The surface this binder covers is mostly helical: a strip of leucines, with a phenylalanine and a valine among them, bordered by aspartates and arginines. It belongs to a BlaI/MecI/CopY family transcriptional regulator from Actinomycetes, and the binder is a 70-residue minibinder that lays two helices against it.

Target sequence: MAGQGKLERAILRALWEHPDGMTARQVADVLPGRDRATTTVLTVLDRLRQKDLATRDELTRPHIYRAAISREDYIAAMMLDALGQTADRDAALTRFLGGVTDTDTAHLRRALRRARPPQ

Starting binder: SVLERILRKAKEVKQILKRIRKKNKRELKKAIREGDKKGTEYFRKMVEKAELFIEIMEVAIAYYEWQIAQ

Predicted complex (target, then binder):
């Protein structure tokens, strides 16, 4: 269970670091741990495609894979999904706000002043 | 898509923050009426934090709406 999440993140990291794309073999070659089968990497890449986290170029042989979203958007999705794990989101967010310090607030206001849509 | 899921959840979080703001505004008025200095300060800060995070969610929502419209 935890190992599958680590493998998914490792594969996504490889794709983010190679924006021109990678074959499944190329992904397997850069992953930590020897003897990762290319078939295992293919299975995880297919799962990432089903989640809309990776794309496959159907016009190449072997197929080229690319990350479908940025690292930052992946992190945003994970944070928001964590809120979906609780039955009482109002209580969870209330406790979160209670833990935000005056220093945190100052940092967040500065970041908010700089926030713009991508150019 | 992932971006549409992010946008939907950001809107849900914004609505939750509005409820939290509303509840804490009521508690603030009660604390002021009762002369509760510690409660007044606590609830005032909770309202300010909720307002800050509502604004943050509004920026995020605008960003992802723009991304999806591309």
């Amino acid at each position: 269970m935890a190992g599958q999440g680590k493998l998914e993140r490792a594969i996504l990291r490889a794709l983010w670091e190679h924006p021109d794309g990678m074959t499944a073999r190329q992904v397997a070659d850069v992953l930590p741990g020897r003897d990762r089968a290319t078939t295992t990497v293919l299975t995880v890449l297919d799962r990432l495609r089903q989640k809309d986290l990776a794309t496959r170029d159907e016009l190449t042989r072997p197929h080229i894979y690319r990350a479908a979203i940025s690292r930052e958007d992946y992190i945003a999705a994970m944070m928001l999904d964590a809120l979906g794990q609780t039955a009482d989101r109002d209580a969870a967010l209330t406790r979160f706000l209670g833990g935000v310090t005056d220093t945190d607030t100052a940092h967040l206001r500065r970041a908010l002043r700089r926030a713009r849509p991508p150019q | 898509s992932v971006l549409e899921r992010i946008l939907r959840k950001a809107k849900e979080v914004k609505q939750i923050l509005k409820r939290i703001r509303k509840k804490n505004k009521r508690e603030l008025k009660k604390a002021i009426r009762e002369g509760d200095k510690k409660g007044t300060e606590y609830f005032r800060k909770m309202v300010e934090k909720a307002e800050l995070f509502i604004e943050i969610m509004e920026v995020a929502i605008a960003y992802y709406e723009w991304q999806i419209a591309q």

Every structure and binding outcome here is computed rather than measured. Each round makes one or more swaps in the baseline, the best binder so far.

Round 1 introduces Val2→Glu, Glu12→Tyr, Arg19→Asn and Tyr63→Asn, and predicted binding declines. On the binder's first helix, Val2 rests against target Asp52, Leu53 and Ile69, while glutamate finds no lasting partner. Tyr12 still touches target Arg89 but cannot keep the salt bridge, and Asn19 gives up the bridge to target Asp90. Position 63 only grazes the target either way. Binder Val13 gains hydrophobic contacts, but the start of the helix loosens. The lost charge pairs plausibly contribute, and the starting design remains the baseline.

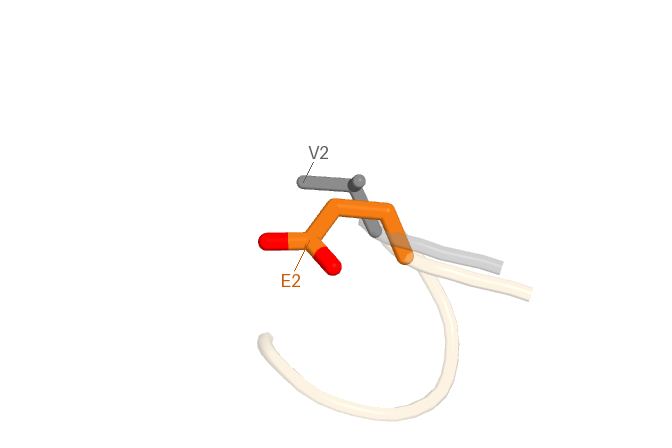
Val2→Glu, with the old side chain in gray and the new in orange; target residues, blue in close-ups, are too distant to appear here. In every panel, a dashed line is a polar contact in that particular model; the text goes by what most predictions agree on, which may be fewer bonds.

Round 2 pairs Lys9→Ser with Ala10→Leu, and the predicted effect is favorable. Both sit on the first helix beside target Leu80. Serine keeps that contact, and leucine packs where alanine hardly reached. The salt bridges from binder Lys9 and Arg5 to target Asp81 both disappear, so better hydrophobic cover may outweigh them, though neither swap is tested alone. This becomes the baseline.

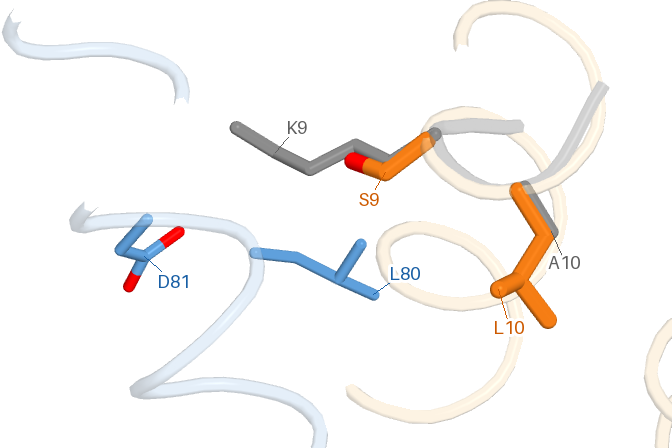
Lys9→Ser and Ala10→Leu beside target Leu80 and Asp81.

In round 3, Ser9→Val, Ile20→Phe, Lys45→His and Val59→Tyr seem to hurt modelled binding badly. In the baseline, Ile20 lies on target Leu93 and Leu97, Lys45 pairs with target Asp102, and Val59 meets target Leu112 and Arg116. The variant cannot be placed reliably, so its contacts are unknown. Two bulky rings may crowd the interface, and histidine is a poor source of positive charge. The swaps are dropped.

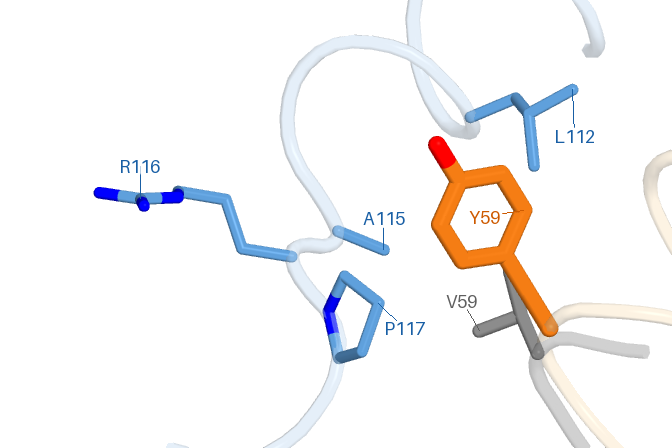
Val59→Tyr with target Leu112, Ala115, Arg116 and Pro117.

What Leu17→Met and Leu52→Pro do in round 4 is sharply reduce predicted binding. Met17 gains contact with target Leu93 and Leu97. On the second helix, however, Leu52 fits against target Thr105, Leu108 and Arg109, and proline only skims that area. Proline also lacks the backbone NH that a helix uses for hydrogen bonding, making it the likelier culprit.

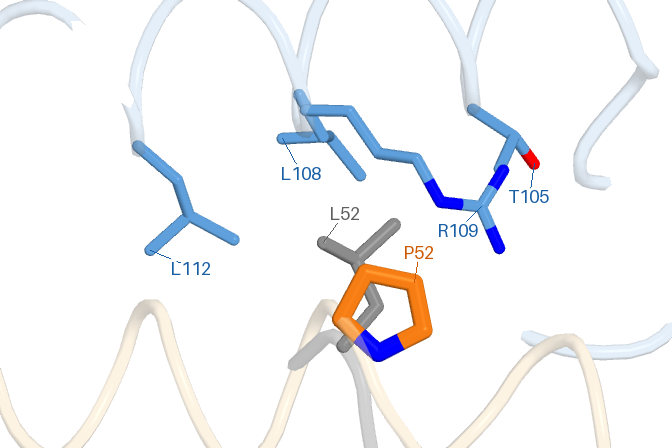
Leu52→Pro with target Thr105, Leu108, Arg109 and Leu112.

When round 5 puts Tyr64→Phe into the baseline, computed binding declines. Near the end of the second helix, tyrosine both leans on target Asp73 and hydrogen-bonds to it. Phenylalanine keeps the ring contact but has no hydroxyl to offer the carboxylate, so this single swap points to the hydrogen bond. Tyrosine stays.

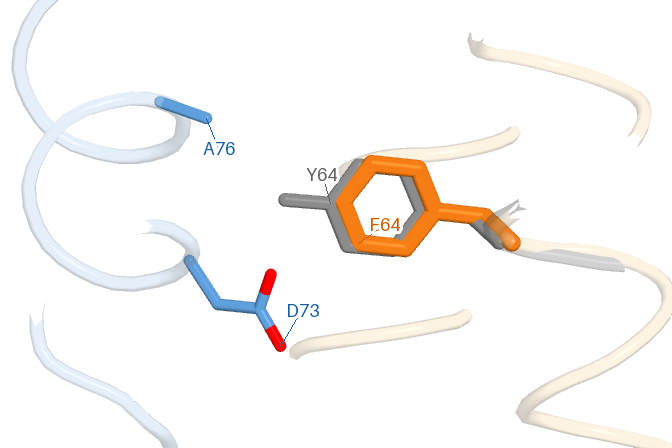
Tyr64→Phe beside target Asp73 and Ala76.

Round 6 tries Glu12→Asp, with a neutral predicted effect. The acid on the first helix is one carbon shorter but still forms its salt bridge with target Arg89, suggesting that this pairing tolerates a change in reach. The baseline is unchanged.

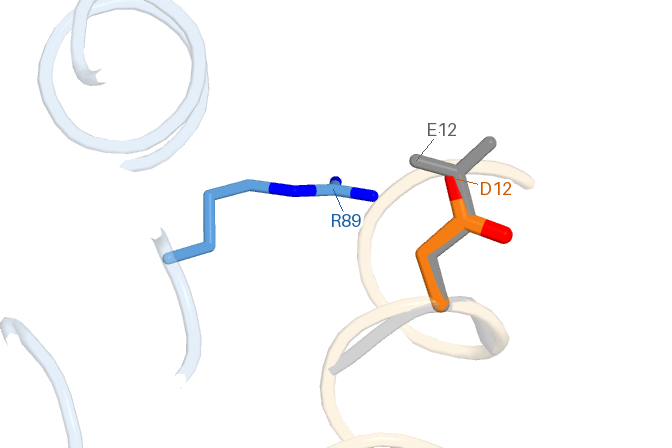
Glu12→Asp beside target Arg89.

Round 7's Ile20→Leu and Lys49→Glu appear to hurt predicted binding. Leu20 keeps target Leu93 but lets go of Leu97. On the second helix, Lys49 hydrogen-bonds to the backbone of target Leu97 and Val100. Glutamate still lies against both, but it cannot donate hydrogen bonds to their carbonyls. Nearby, binder Lys45 trades its bridge to target Asp102 for a backbone bond to target Val100. Either swap could carry the cost, and neither is kept.

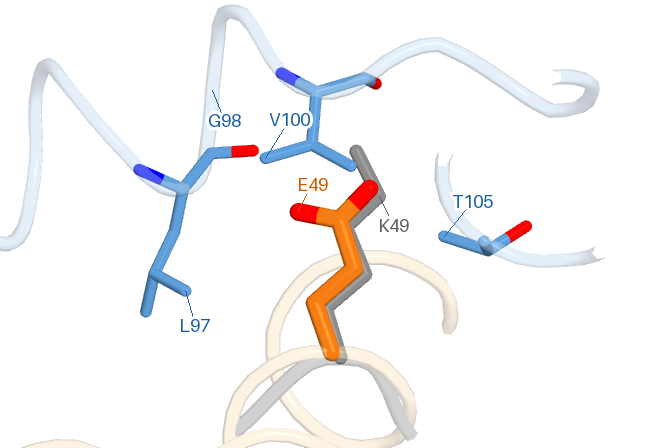
Lys49→Glu with target Leu97, Gly98, Val100 and Thr105.

In round 8, Glu48→Asp does essentially nothing to modelled binding. This second-helix glutamate only brushes target Arg109, so there is probably little to lose when the shorter aspartate falls out of reach. The baseline keeps Glu48.

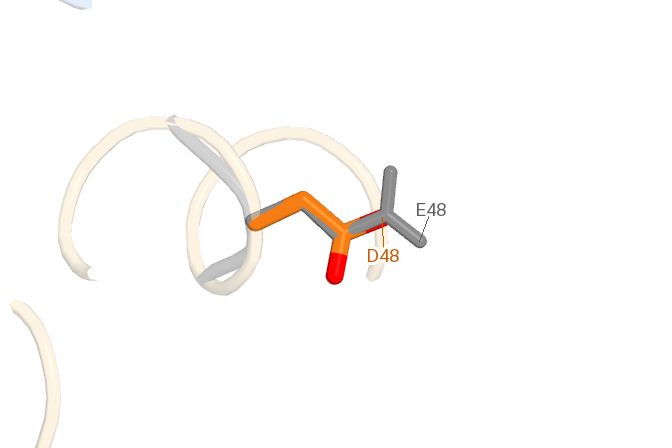
Glu48→Asp, with no target residue near enough to draw.

When Glu12→Asp, Arg21→Lys, Asn24→Ser and Trp66→Tyr enter together in round 9, predicted binding improves. Asp12 retains the bridge to target Arg89, as it did when it was neutral alone. The other three positions have no persistent target contact before or after, so the contacts do not explain the gain. All four swaps join the baseline.

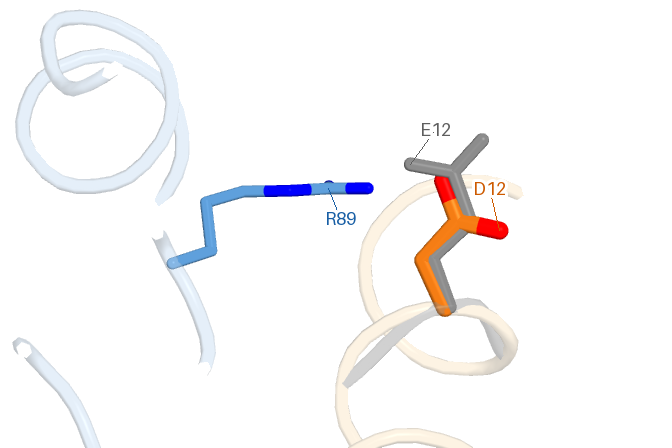
Glu12→Asp and its target neighbor Arg89.

Round 10 repeats Tyr64→Phe on this new baseline, and the predicted effect is strongly unfavorable. Again the ring stays against target Asp73 while the hydrogen bond vanishes. A loss in two backgrounds strengthens the case that the hydroxyl matters.

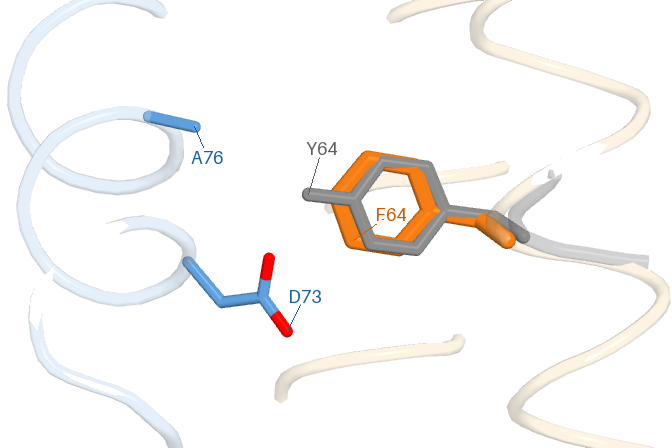
Tyr64→Phe with target Asp73 and Ala76.

Val2→Ile and Leu10→Ser, in round 11, seem not to matter for computed binding. Position 2 shifts from target Asp52 to the more hydrophobic Ile69 and Ala77, while Ser10 loses most of its contact with target Leu80. A gain may cancel a loss, or Leu10 may matter less than round 2 suggests. Neither swap is carried forward.

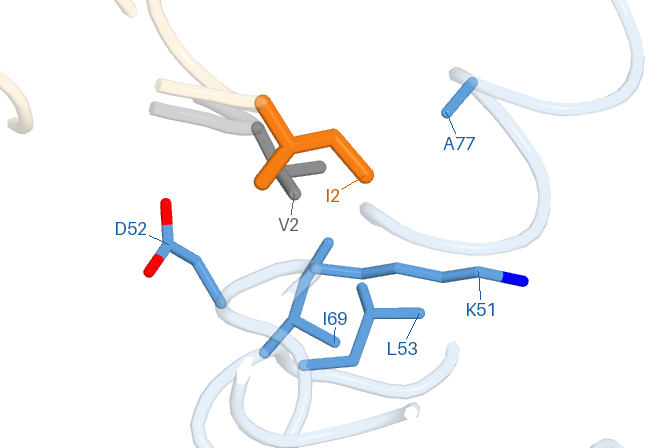
Val2→Ile with target Lys51, Asp52, Leu53, Ile69 and Ala77.

What Ile16→Thr does in round 12 is reduce predicted binding. Threonine touches the same target residues, Arg89, Asp90 and Leu93, but is smaller and more polar. One turn along the first helix, Ile20 loses target Thr94 and Leu97, although binder Met46 picks up the threonine. A baseline bridge from binder Glu58 to target Arg116 also goes. Isoleucine's hydrophobic bulk probably helps seat this helix, and it stays.

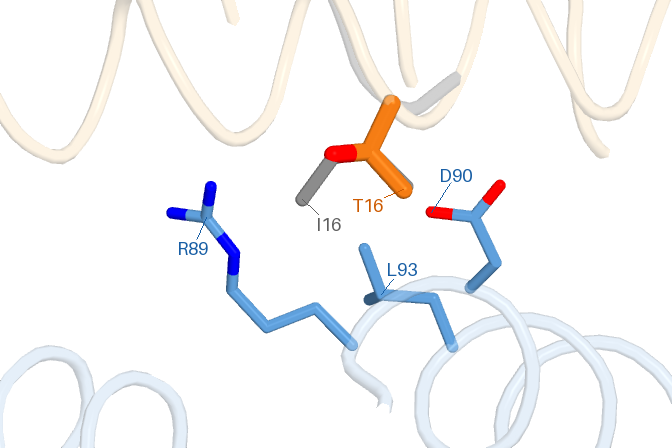
Ile16→Thr with target Arg89, Asp90 and Leu93.

With Ala62→Pro introduced in round 13, predicted binding improves. Neither residue makes lasting contact with the target from this spot late in the second helix, yet binder Val13, on the other helix, now packs against target Leu93. Proline may bend the helix and adjust how the binder sits, but that is a guess. Pro62 joins the baseline.

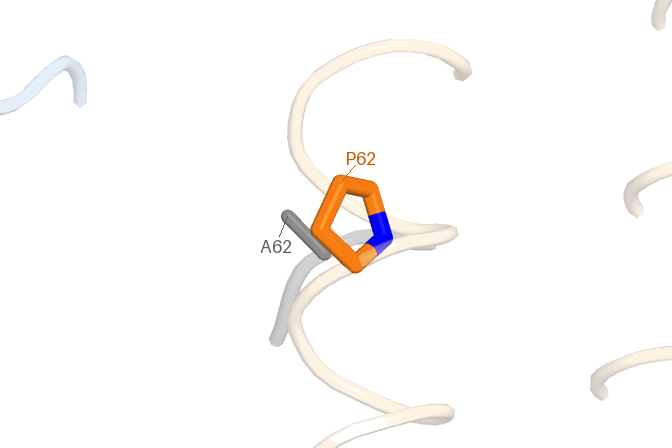
Ala62→Pro, with no target residue close enough to show.

Round 14 tests Glu55→Ala, and the computed effect is neutral. On the second helix, Glu55 lies against target Leu112 and bridges to target Arg116. Alanine scarcely reaches either, and binder Glu58 loses its bridge to the same arginine. These charge pairs look dispensable, perhaps because water competes well for them. The baseline stands.

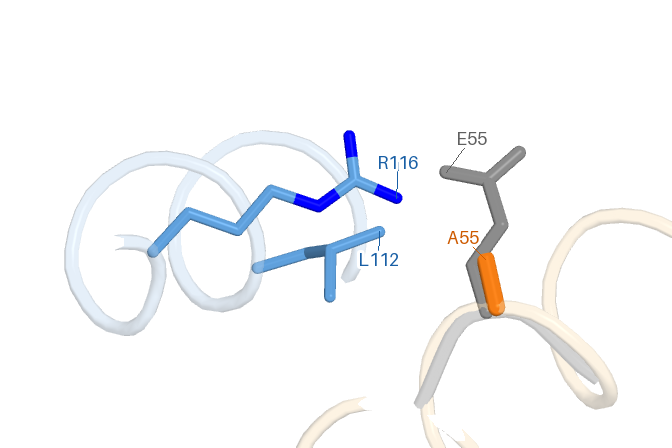
Glu55→Ala beside target Leu112 and Arg116.

In round 15, Ile6→Leu, Ser9→Glu, Arg19→His and Glu48→Lys seem to hurt predicted binding severely. Leu6 keeps target Leu80 but exchanges target Asp73 and Ala77 for Ala76. His19 makes a hydrogen bond to target Asp90 where arginine made a salt bridge, and position 48 remains marginal. Glu9 gains a bridge to target Arg89, which does not rescue the set. The shifted packing and weaker pairing at position 19 are both plausible causes.

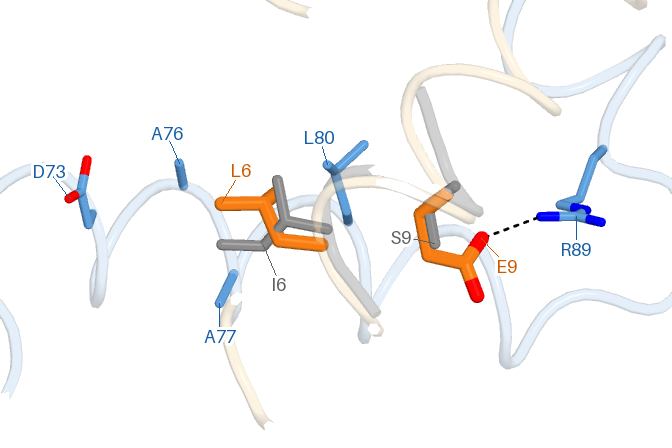
Ile6→Leu and Ser9→Glu with target Asp73, Ala76, Ala77, Leu80 and Arg89.

What round 16's Val2→Arg and Ile56→Leu do to modelled binding is reduce it greatly. Arg2 settles on target Leu53 and Ile69, which valine only grazes in this baseline. On the second helix, Leu56 loses isoleucine's contact with target Leu108 and just brushes target Leu112. The two side chains are the same size, so branching may matter here, although placing arginine on hydrophobic residues could also be costly.

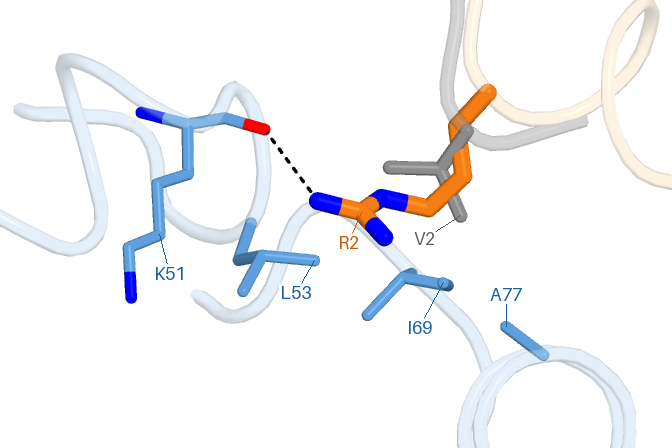
Val2→Arg with target Lys51, Leu53, Ile69 and Ala77.

When round 17 introduces Ile56→Phe alone, predicted binding declines. The ring reaches target Leu112 as well as Leu108, while binder Glu55 stops packing against target Arg116. Touching more residues need not mean fitting better, and the ring may be too bulky for this space. Isoleucine stays.

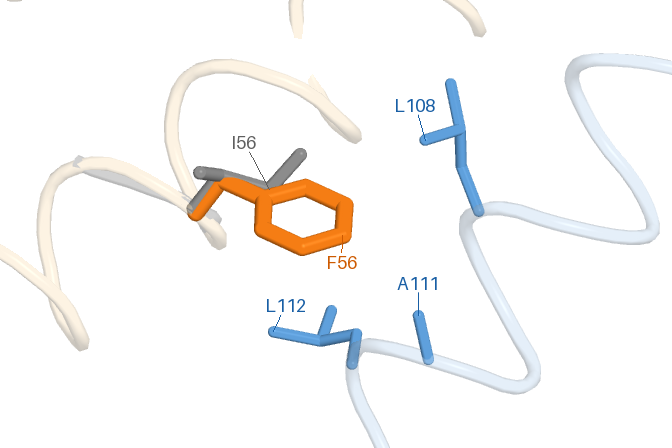
Ile56→Phe with target Leu108, Ala111 and Leu112.

Round 18 combines Ile6→Ser, Arg19→Asn, Lys45→Glu and Leu52→Gln, with a strongly unfavorable predicted effect. No dependable bound structure emerges, so only the old contacts offer clues. Two hydrophobic residues that cover target Leu80 and Leu108 become polar, target Asp90 loses its positive partner, and the lysine paired with target Asp102 becomes an acid. Any of these could contribute, and none is kept.

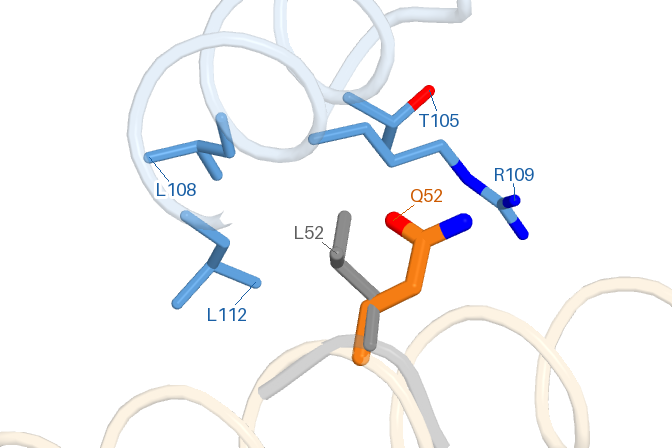
Leu52→Gln with target Thr105, Leu108, Arg109 and Leu112.

In round 19, Leu10→Ile, Ile16→Phe, Leu17→Thr and Phe53→Leu appear to do heavy damage to predicted binding. Binder Phe53 spans target Phe96, Leu97, Val100 and Leu108, whereas leucine only grazes target Leu93 and Leu97. On the first helix, Ile10 draws back from target Leu80, Phe16 keeps only target Arg89, and Thr17 loosens from target Leu97. Packing thins all along the hydrophobic strip, which probably explains the loss without singling out one swap.

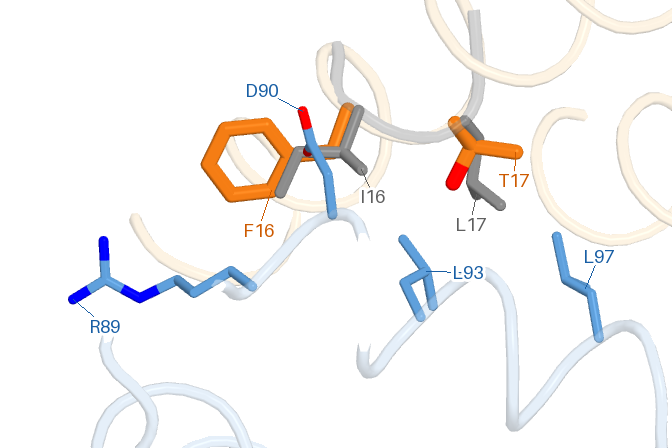
Ile16→Phe and Leu17→Thr with target Arg89, Asp90, Leu93 and Leu97.

The best design overall is the one from round 13, predicted to bind far better than the start and with a confidently modelled interface. It carries Lys9→Ser, Ala10→Leu, Glu12→Asp, Arg21→Lys, Asn24→Ser, Ala62→Pro and Trp66→Tyr.

Final binder: SVLERILRSLKDVKQILKRIKKKSKRELKKAIREGDKKGTEYFRKMVEKAELFIEIMEVAIPYYEYQIAQ

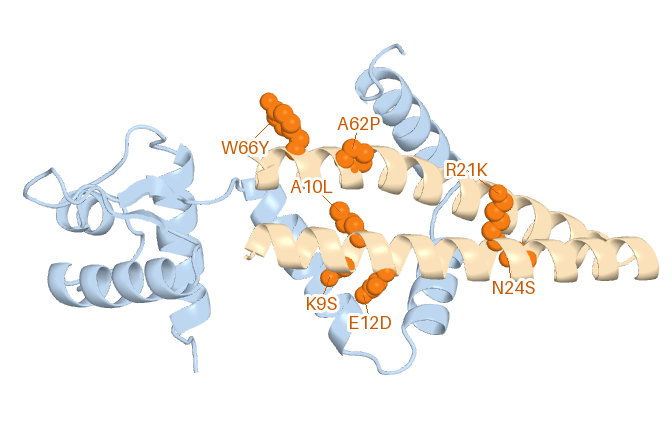
The final complex, with the target in pale blue, the binder in pale orange and the side chains that differ from the start as orange spheres.

For this target, the predictions favor closely fitted hydrophobic side chains along both binder helices. Ile6 and Leu10 cover target Leu80, while Val13, Ile16, Leu17 and Ile20 cover target Leu93 and Leu97. On the second helix, Leu52, Phe53 and Ile56 gather around target Leu108. Single swaps support isoleucine over threonine at 16 and over phenylalanine at 56; the case for the others rests on contacts and combined swaps.

Around that strip, the predictions favor matched polar partners, most clearly binder Tyr64 with its hydroxyl on target Asp73. The best design also keeps an acid at 12 for target Arg89, positive charges at 19 and 45 for target Asp90 and Asp102, and a lysine at 49 for the target backbone. Binder positions 48 and 55 tolerate the shorter side chains tried alone.

The predictions disfavor sets of swaps that strip out those polar partners, make the packing residues polar or replace them with large rings. Proline appears to depend on placement: it is part of a large predicted loss at 52, within the interface, and gives a gain at 62, where it makes no lasting contact with the target.